Substitutions in a minibinder against signal peptidase I

The target is signal peptidase I from Parasutterella, possibly a single domain of it.

Target sequence: MYFIDLKRVEAKPVKGEAYSFVIRLRPLAGKDKRSQEFTWAKRLAAVEGDTIEITKDGKFLVNGTVVRDSLPLAAKLGKEPEYFSRRQVLKKGELYFLGDTETSYDSRYWGPVKVTQLRGKVIGGVF

Starting binder sequence: MKIEVIEARNADGKKIWVAIPDNGSKLVFPEKDSDKTKEEIRKYARDIFEPILSGKYKKEDDDNQ

Backbone model:
């Protein structure tokens, strides 16, 4: 059983800590195509000044260290893994979040999350 | 898809629900949903996650990016 306690985000985000944040998603089909906002909780993997890389074979690196080995959701999203390949130095206010599993839907597919999207900091429980 | 629903507390100490599908992604529900049942939350979360994980949504930037 998981427990999650949140507090307000007051300080600069800290890598390795978990946060809640909003992501906007738009339905691609159906009657109502308005964008919708969902609140997610994940661990902060990269911040301003970090270099992230996603290789053509789907590895995710932070500052040269492999942190995830594959992009298992690429096919389900209708994309080749190369679609997500990139290398960039994160700018002020840019954050990369990862879930705890390889199959998590996270910043490897979304790109950066802005610090303005943060809604809470996870302070307790098993995350 | 199998979805676990757990109790959590928001920053004001109020009960909220969190839905955790078997891929480990966590959706945090607002306080206004706290009086829904776990089964209602599980159904709602499934209706959200299944289309997202099958490519039926596009991530949208906050303003114009």
């Amino acid at each position: 059983m998981y427990f999650i306690d949140l507090k307000r985000v007051e300080a600069k985000p800290v890598k390795g800590e978990a946060y809640s944040f909003v992501i906007r998603l738009r339905p691609l089909a159906g009657k109502d195509k308005r964008s919708q906002e969902f609140t997610w909780a994940k661990r902060l993997a990269a911040v301003e000044g970090d270099t992230i890389e996603i290789t053509k074979d789907g590895k995710f690196l932070v500052n040269g260290t492999v942190v995830r080995d594959s992009l298992p959701l690429a096919a389900k999203l209708g994309k080749e893994p190369e679609y997500f390949s990139r290398r960039q130095v994160l700018k002020k206010g840019e954050l990369y979040f990862l879930g705890d599993t390889e199959t998590s839907y996270d910043s490897r597919y979304w790109g950066p999350v802005k610090v303005t999207q943060l809604r809470g900091k996870v302070i307790g429980g098993v995350f | 898809m199998k979805i676990e629903v757990i109790e959590a507390r928001n920053a004001d100490g109020k009960k909220i629900w969190v839905a955790i599908p078997d891929n480990g992604s966590k959706l945090v529900f607002p306080e206004k949903d706290s009086d829904k049942t776990k089964e209602e939350i599980r159904k709602y979360a499934r209706d959200i996650f299944e289309p997202i994980l099958s490519g039926k949504y596009k991530k949208e930037d906050d303003d114009n990016q």

All structures and outcomes here come from computational prediction, and none has been measured.

1. In which direction does predicted binding move for the K26V, K56F variant? Downward, so the starting design remains the parent, the design on which the next variant is built. Binder strand residue Val26 keeps its backbone hydrogen bond to target Ala41 but loses the lysine's packing against target Ile4, perhaps because it is shorter. Loop residue Phe56 only preserves a backbone bond to target Leu28. Either substitution could be responsible.

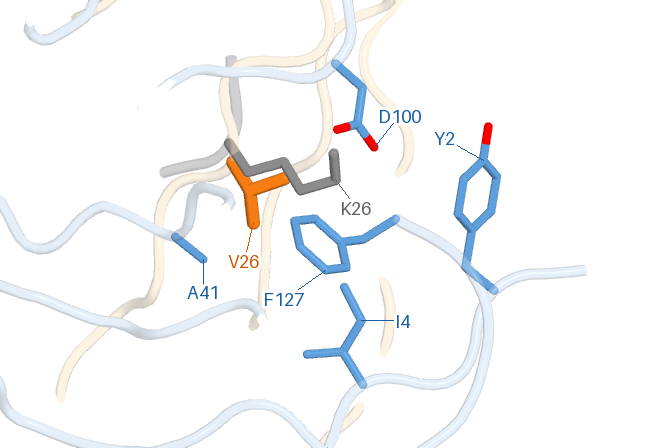
K26V is shown with the old side chain in gray, the new one in orange, and target residues including Ile4, Ala41 and Phe127 in blue. Throughout, dashed lines are the polar contacts of just the one model drawn; the discussion ignores those that don't recur across predictions.

2. Can G24P be made without a predicted loss of binding? No, binding likely drops sharply, and the parent stays. Binder Gly24 only grazes target Thr101, yet with proline there the complex cannot be modelled confidently. Proline's rigid ring may distort the loop that presents binder Asn23 and Ser25 to the target.

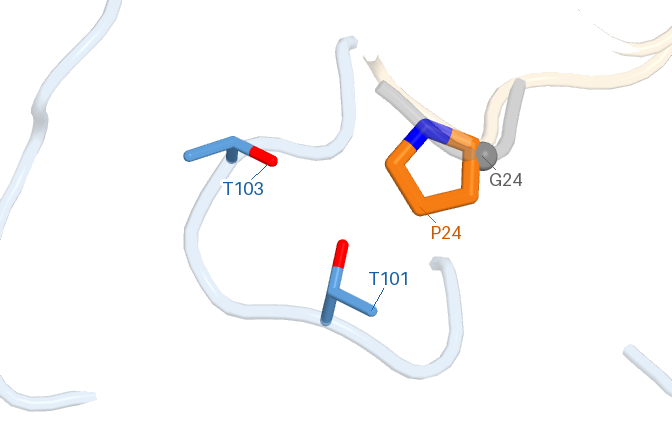
G24P is shown with target Thr101 and Thr103.

3. Is the S25D variant predicted to bind more strongly or more weakly than the parent? Much more strongly, and it becomes the parent. In the binder loop, Ser25 hydrogen-bonds to target Lys42 and the backbone of target Tyr105. Asp25 keeps the Tyr105 bond, forms a salt bridge with Lys42 and adds a hydrogen bond to target Ser104. A carboxylate seems well matched to this cluster of positive charge and hydrogen-bond donors.

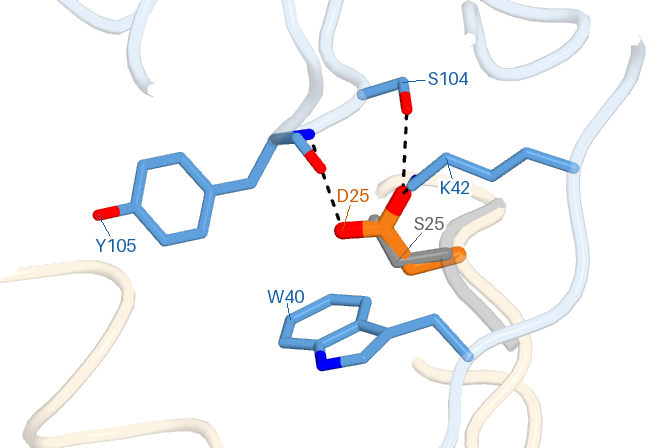
S25D is shown with target Trp40, Lys42, Ser104 and Tyr105.

4. Does the K59R, E60D pair compromise predicted binding? No, it is an improvement, and both substitutions are carried forward. Binder strand residue Arg59 gives up packing on target Leu25 but adds hydrogen bonds to target Gln117 and the Trp110 backbone, plausibly through its larger set of donors. Binder Asp60 retains the glutamate's salt bridge with target Arg26 and hydrogen bond to Ser35. Their contributions cannot be separated.

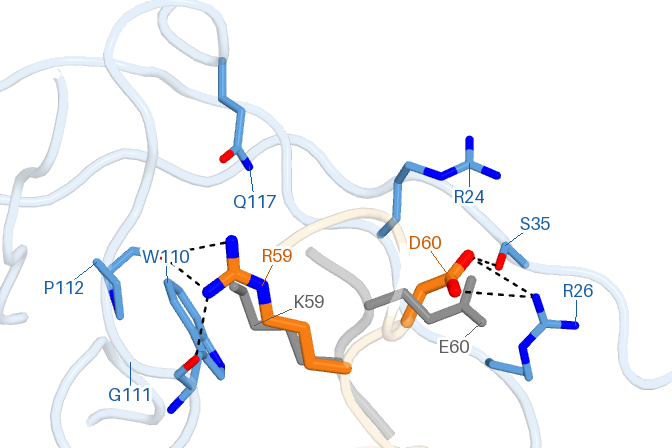
K59R and E60D are shown with target Arg26, Ser35, Trp110, Pro112 and Gln117.

5. Does the N23Q, R59S pair strengthen modelled binding? No, binding gets much weaker, and the parent stays. Binder Gln23 loses the loop's hydrogen bonds to target Thr101 and Thr103, while neighboring Asp25 loses those to target Ser104 and Tyr105. Binder Ser59 still touches target Trp110 but makes none of the arginine's hydrogen bonds. Both sites suffer, so neither takes the blame alone.

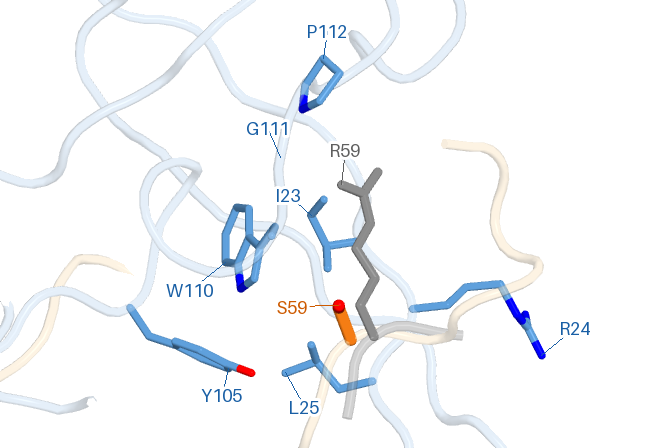
R59S is shown with target Ile23, Trp110 and Pro112.

6. Which way does F49Y shift predicted binding? Neither way, so the parent is kept. In the binder helix, tyrosine rests against target Trp40 as phenylalanine does, and its hydroxyl gains no partner on the target.

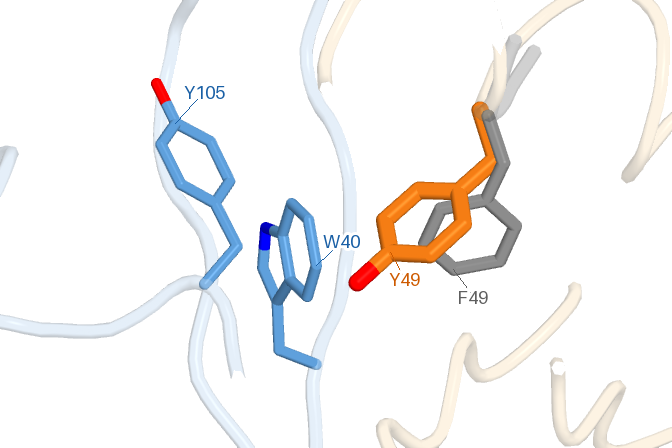
F49Y is shown with target Trp40 and Tyr105.

7. Can E7H and D12T be introduced without losing predicted binding? Yes, binding should hold steady, though the parent is not replaced. His7, in the binder's first strand, lacks the backbone bond that Glu7 makes to target Ile4. Loop residue Thr12 gives up the salt bridge with target Arg8. Both contacts appear dispensable.

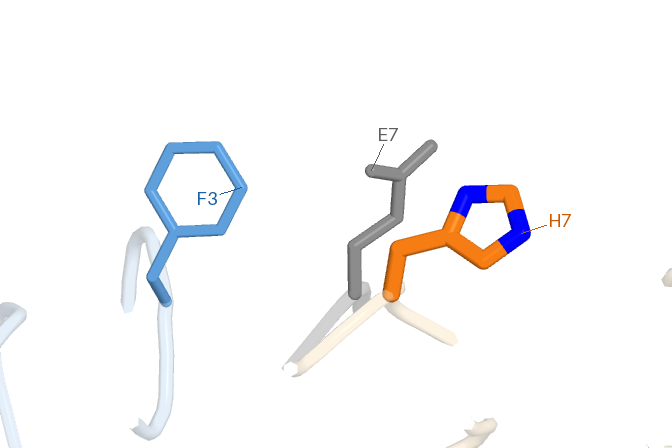
E7H is shown with target Phe3.

8. Is L53M expected to give a stronger binder or a weaker one? Neither; it is predicted to bind equivalently, and the parent stays. Methionine takes over leucine's packing from the binder helix onto target Tyr105, suggesting that either hydrophobic side chain serves.

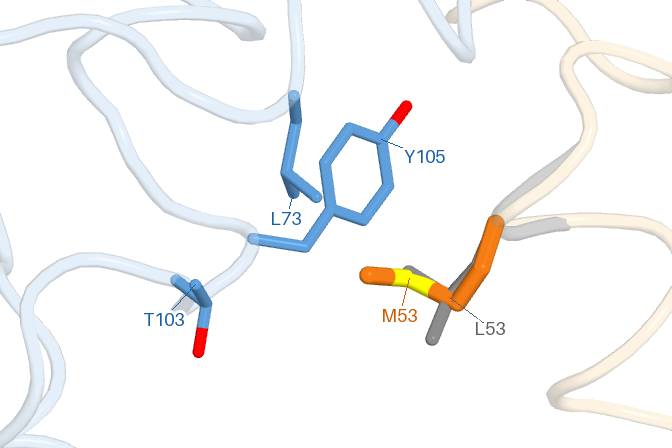
L53M is shown with target Leu73, Thr103 and Tyr105.

9. Does the L27Y, Y57H pair compromise modelled binding? Yes, it does, and neither substitution is kept. At binder strand position 27, packing moves from target Phe38 to Trp40. Binder His57 still lies against target Leu25, Arg26 and Pro27 but loses the tyrosine's contacts with Gln36. Both changes also occur in variants with unaltered predicted binding, so they do not clearly explain the drop.

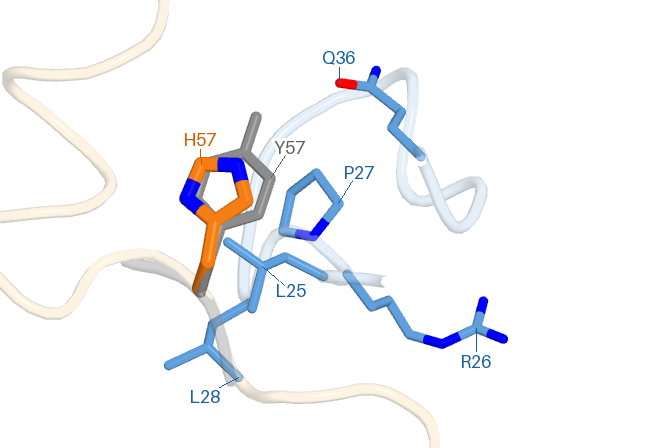
Y57H is shown with target Leu25, Arg26, Pro27 and Gln36.

10. Does the I6V, D25S pair strengthen predicted binding? No, binding gets weaker, and the parent stays. Binder Ser25 has only a hydrogen bond to target Lys42 in place of the salt bridge, and loses the bonds to target Ser104 and Tyr105. Variant 3 makes this reversal the likely cause, although the smaller binder Val6 also loses contact with target Ile4.

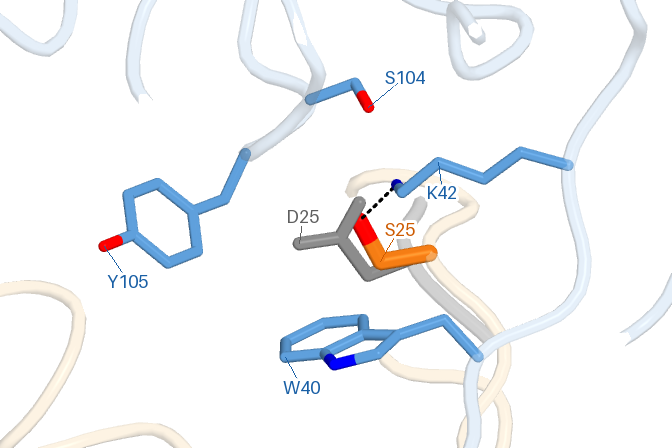
D25S is shown with target Trp40, Lys42, Ser104 and Tyr105.

11. In which direction does computed binding move for the E7P, A8S variant? It shows no real change, and the parent is kept. Binder Pro7 has no amide hydrogen to donate, and the backbone bond from this position to target Ile4 disappears. Binder Ser8 keeps alanine's packing on Ile4 and adds a hydrogen bond to its backbone, which may compensate.

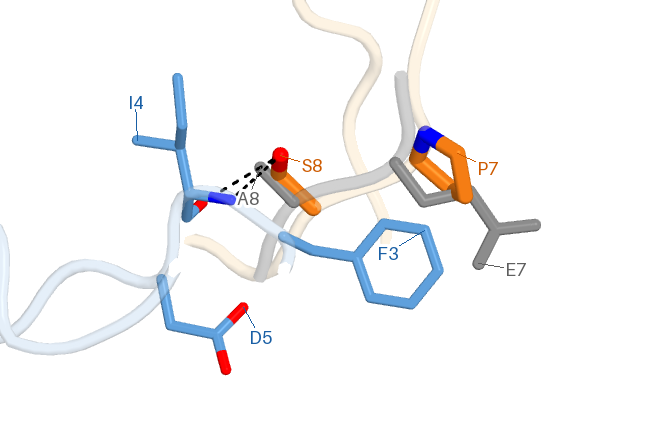
A8S and E7P are shown with target Phe3, Ile4 and Asp5.

12. Can I48V and S54T be made without a predicted penalty? Yes, binding should hold steady, and the parent stays. In the binder helix, Val48 still reaches target Phe38 despite being smaller, while Thr54, like the serine, only brushes the target near Lys76.

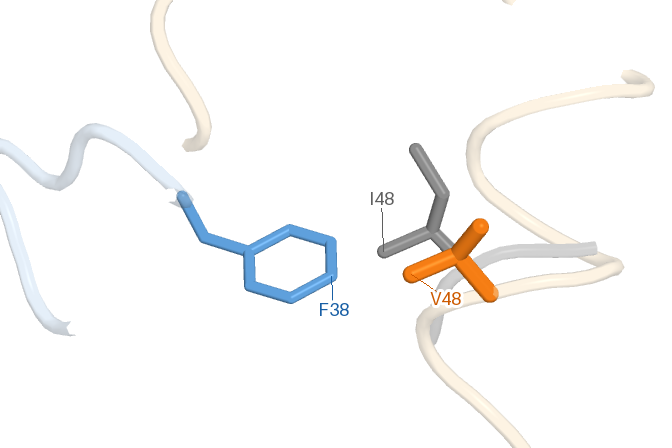
I48V is shown with target Phe38.

13. Is the E7R, L27V variant a stronger or a weaker predicted binder? Neither; it is equivalent and is not carried forward. Binder Arg7 loses the backbone bond to target Ile4 and makes only glancing contact, so the charge here seems unimportant. Binder Val27 packs against target Trp40 instead of Phe38, while binder Phe49 picks up Phe38.

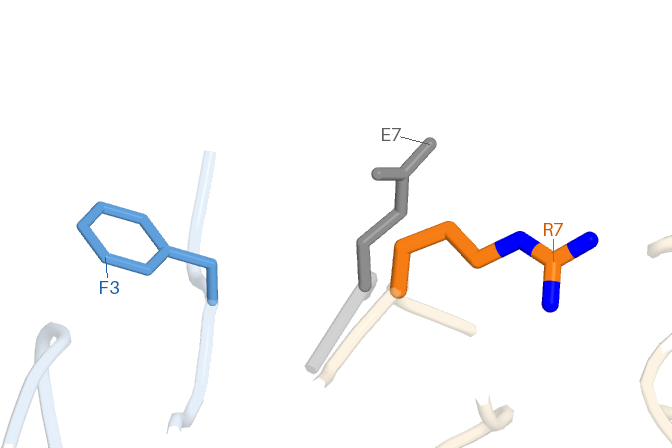
E7R is shown with target Phe3.

14. Does the L53M, D63V pair compromise predicted binding? No, it matches the parent, which stays. Binder Met53 now touches target Leu73 as well as Tyr105. Val63, in the binder's tail, drops the aspartate's hydrogen bonds to target Gln117 and the Arg24 backbone. Since L53M alone is neutral, those bonds probably contribute little.

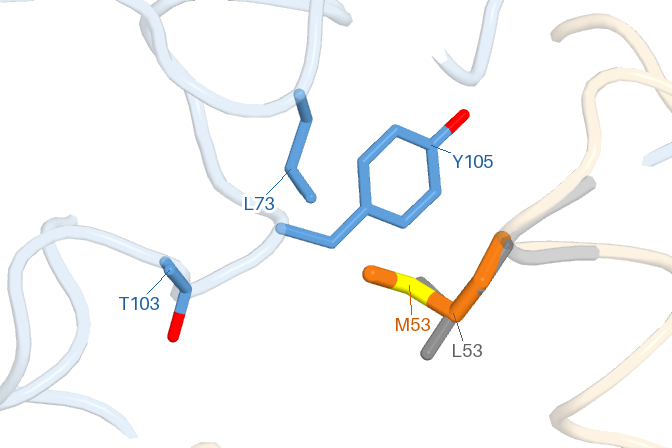
L53M is shown with target Leu73, Thr103 and Tyr105.

15. Does the F49T, Q65N pair strengthen modelled binding? Yes, it does, and this variant becomes the parent. Binder helix residue Thr49 gives up the phenylalanine's packing on target Trp40, which binder Leu27 now contacts. At the binder's end, Asn65 loses a backbone hydrogen bond to target Lys114 and only skims Pro112. These contacts do not explain the gain, and neither substitution is tested alone.

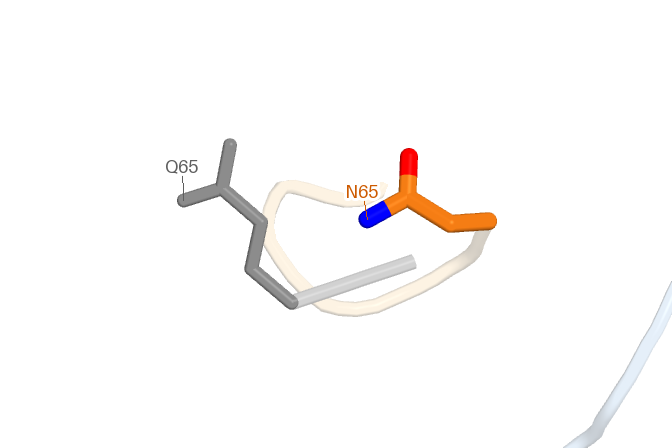
Q65N is shown with the old binder laid onto the new pose and no target residue near enough to draw.

16. Which way does D61N shift predicted binding? Neither way, so the parent is kept. Neither aspartate nor asparagine at this binder loop position makes a lasting contact with the target, so removing the charge presumably matters little.

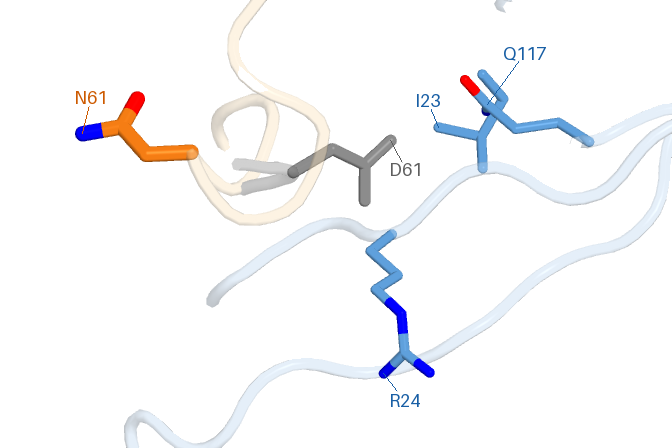
D61N is shown with target Ile23, Arg24 and Gln117.

The best design overall is variant 15, which carries S25D, F49T, K59R, E60D and Q65N. It has a confidently modelled interface and is predicted to bind far better than the starting design.

Final binder sequence: MKIEVIEARNADGKKIWVAIPDNGDKLVFPEKDSDKTKEEIRKYARDITEPILSGKYKRDDDDNN

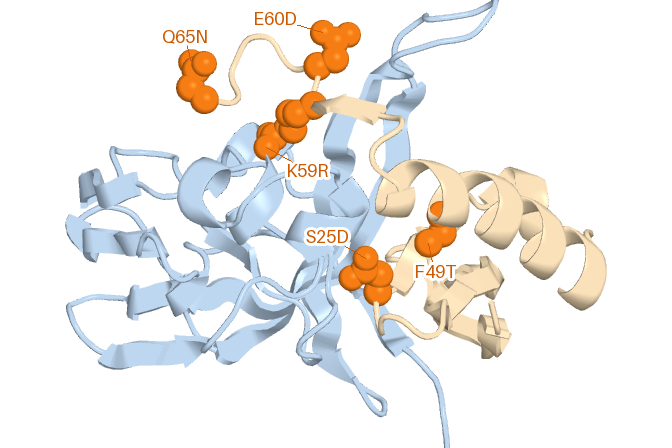
The final complex is shown with the target in pale blue, the binder in pale orange and the side chains that differ from the start as orange spheres.

Against this target, the predictions most clearly favor aspartate at binder position 25, facing target Lys42, Ser104 and Tyr105, in a loop that retains Asn23 and Gly24. They also favor binder Arg59 against target Trp110 and Pro112, together with an acidic residue at position 60 for target Arg26. Backbone hydrogen bonds join binder positions 9, 26, 28, 56, 58 and 60 to the target's strands and adjoining residues.

Hydrophobic side chains at binder positions 6, 27, 48, 52 and 53 cover target Ile4, Phe38, Trp40 and Tyr105, with modest swaps tolerated at 27, 48 and 53. Binder Tyr57 lies over target Leu25 and Pro27. Position 49 need not be aromatic, and positions 7, 12, 61 and 63 appear permissive.

The predictions argue against proline at binder position 24 and a return to serine at 25. The pairs N23Q with R59S, K26V with K56F, and L27Y with Y57H are also disfavored, although the harmful member of each remains unresolved.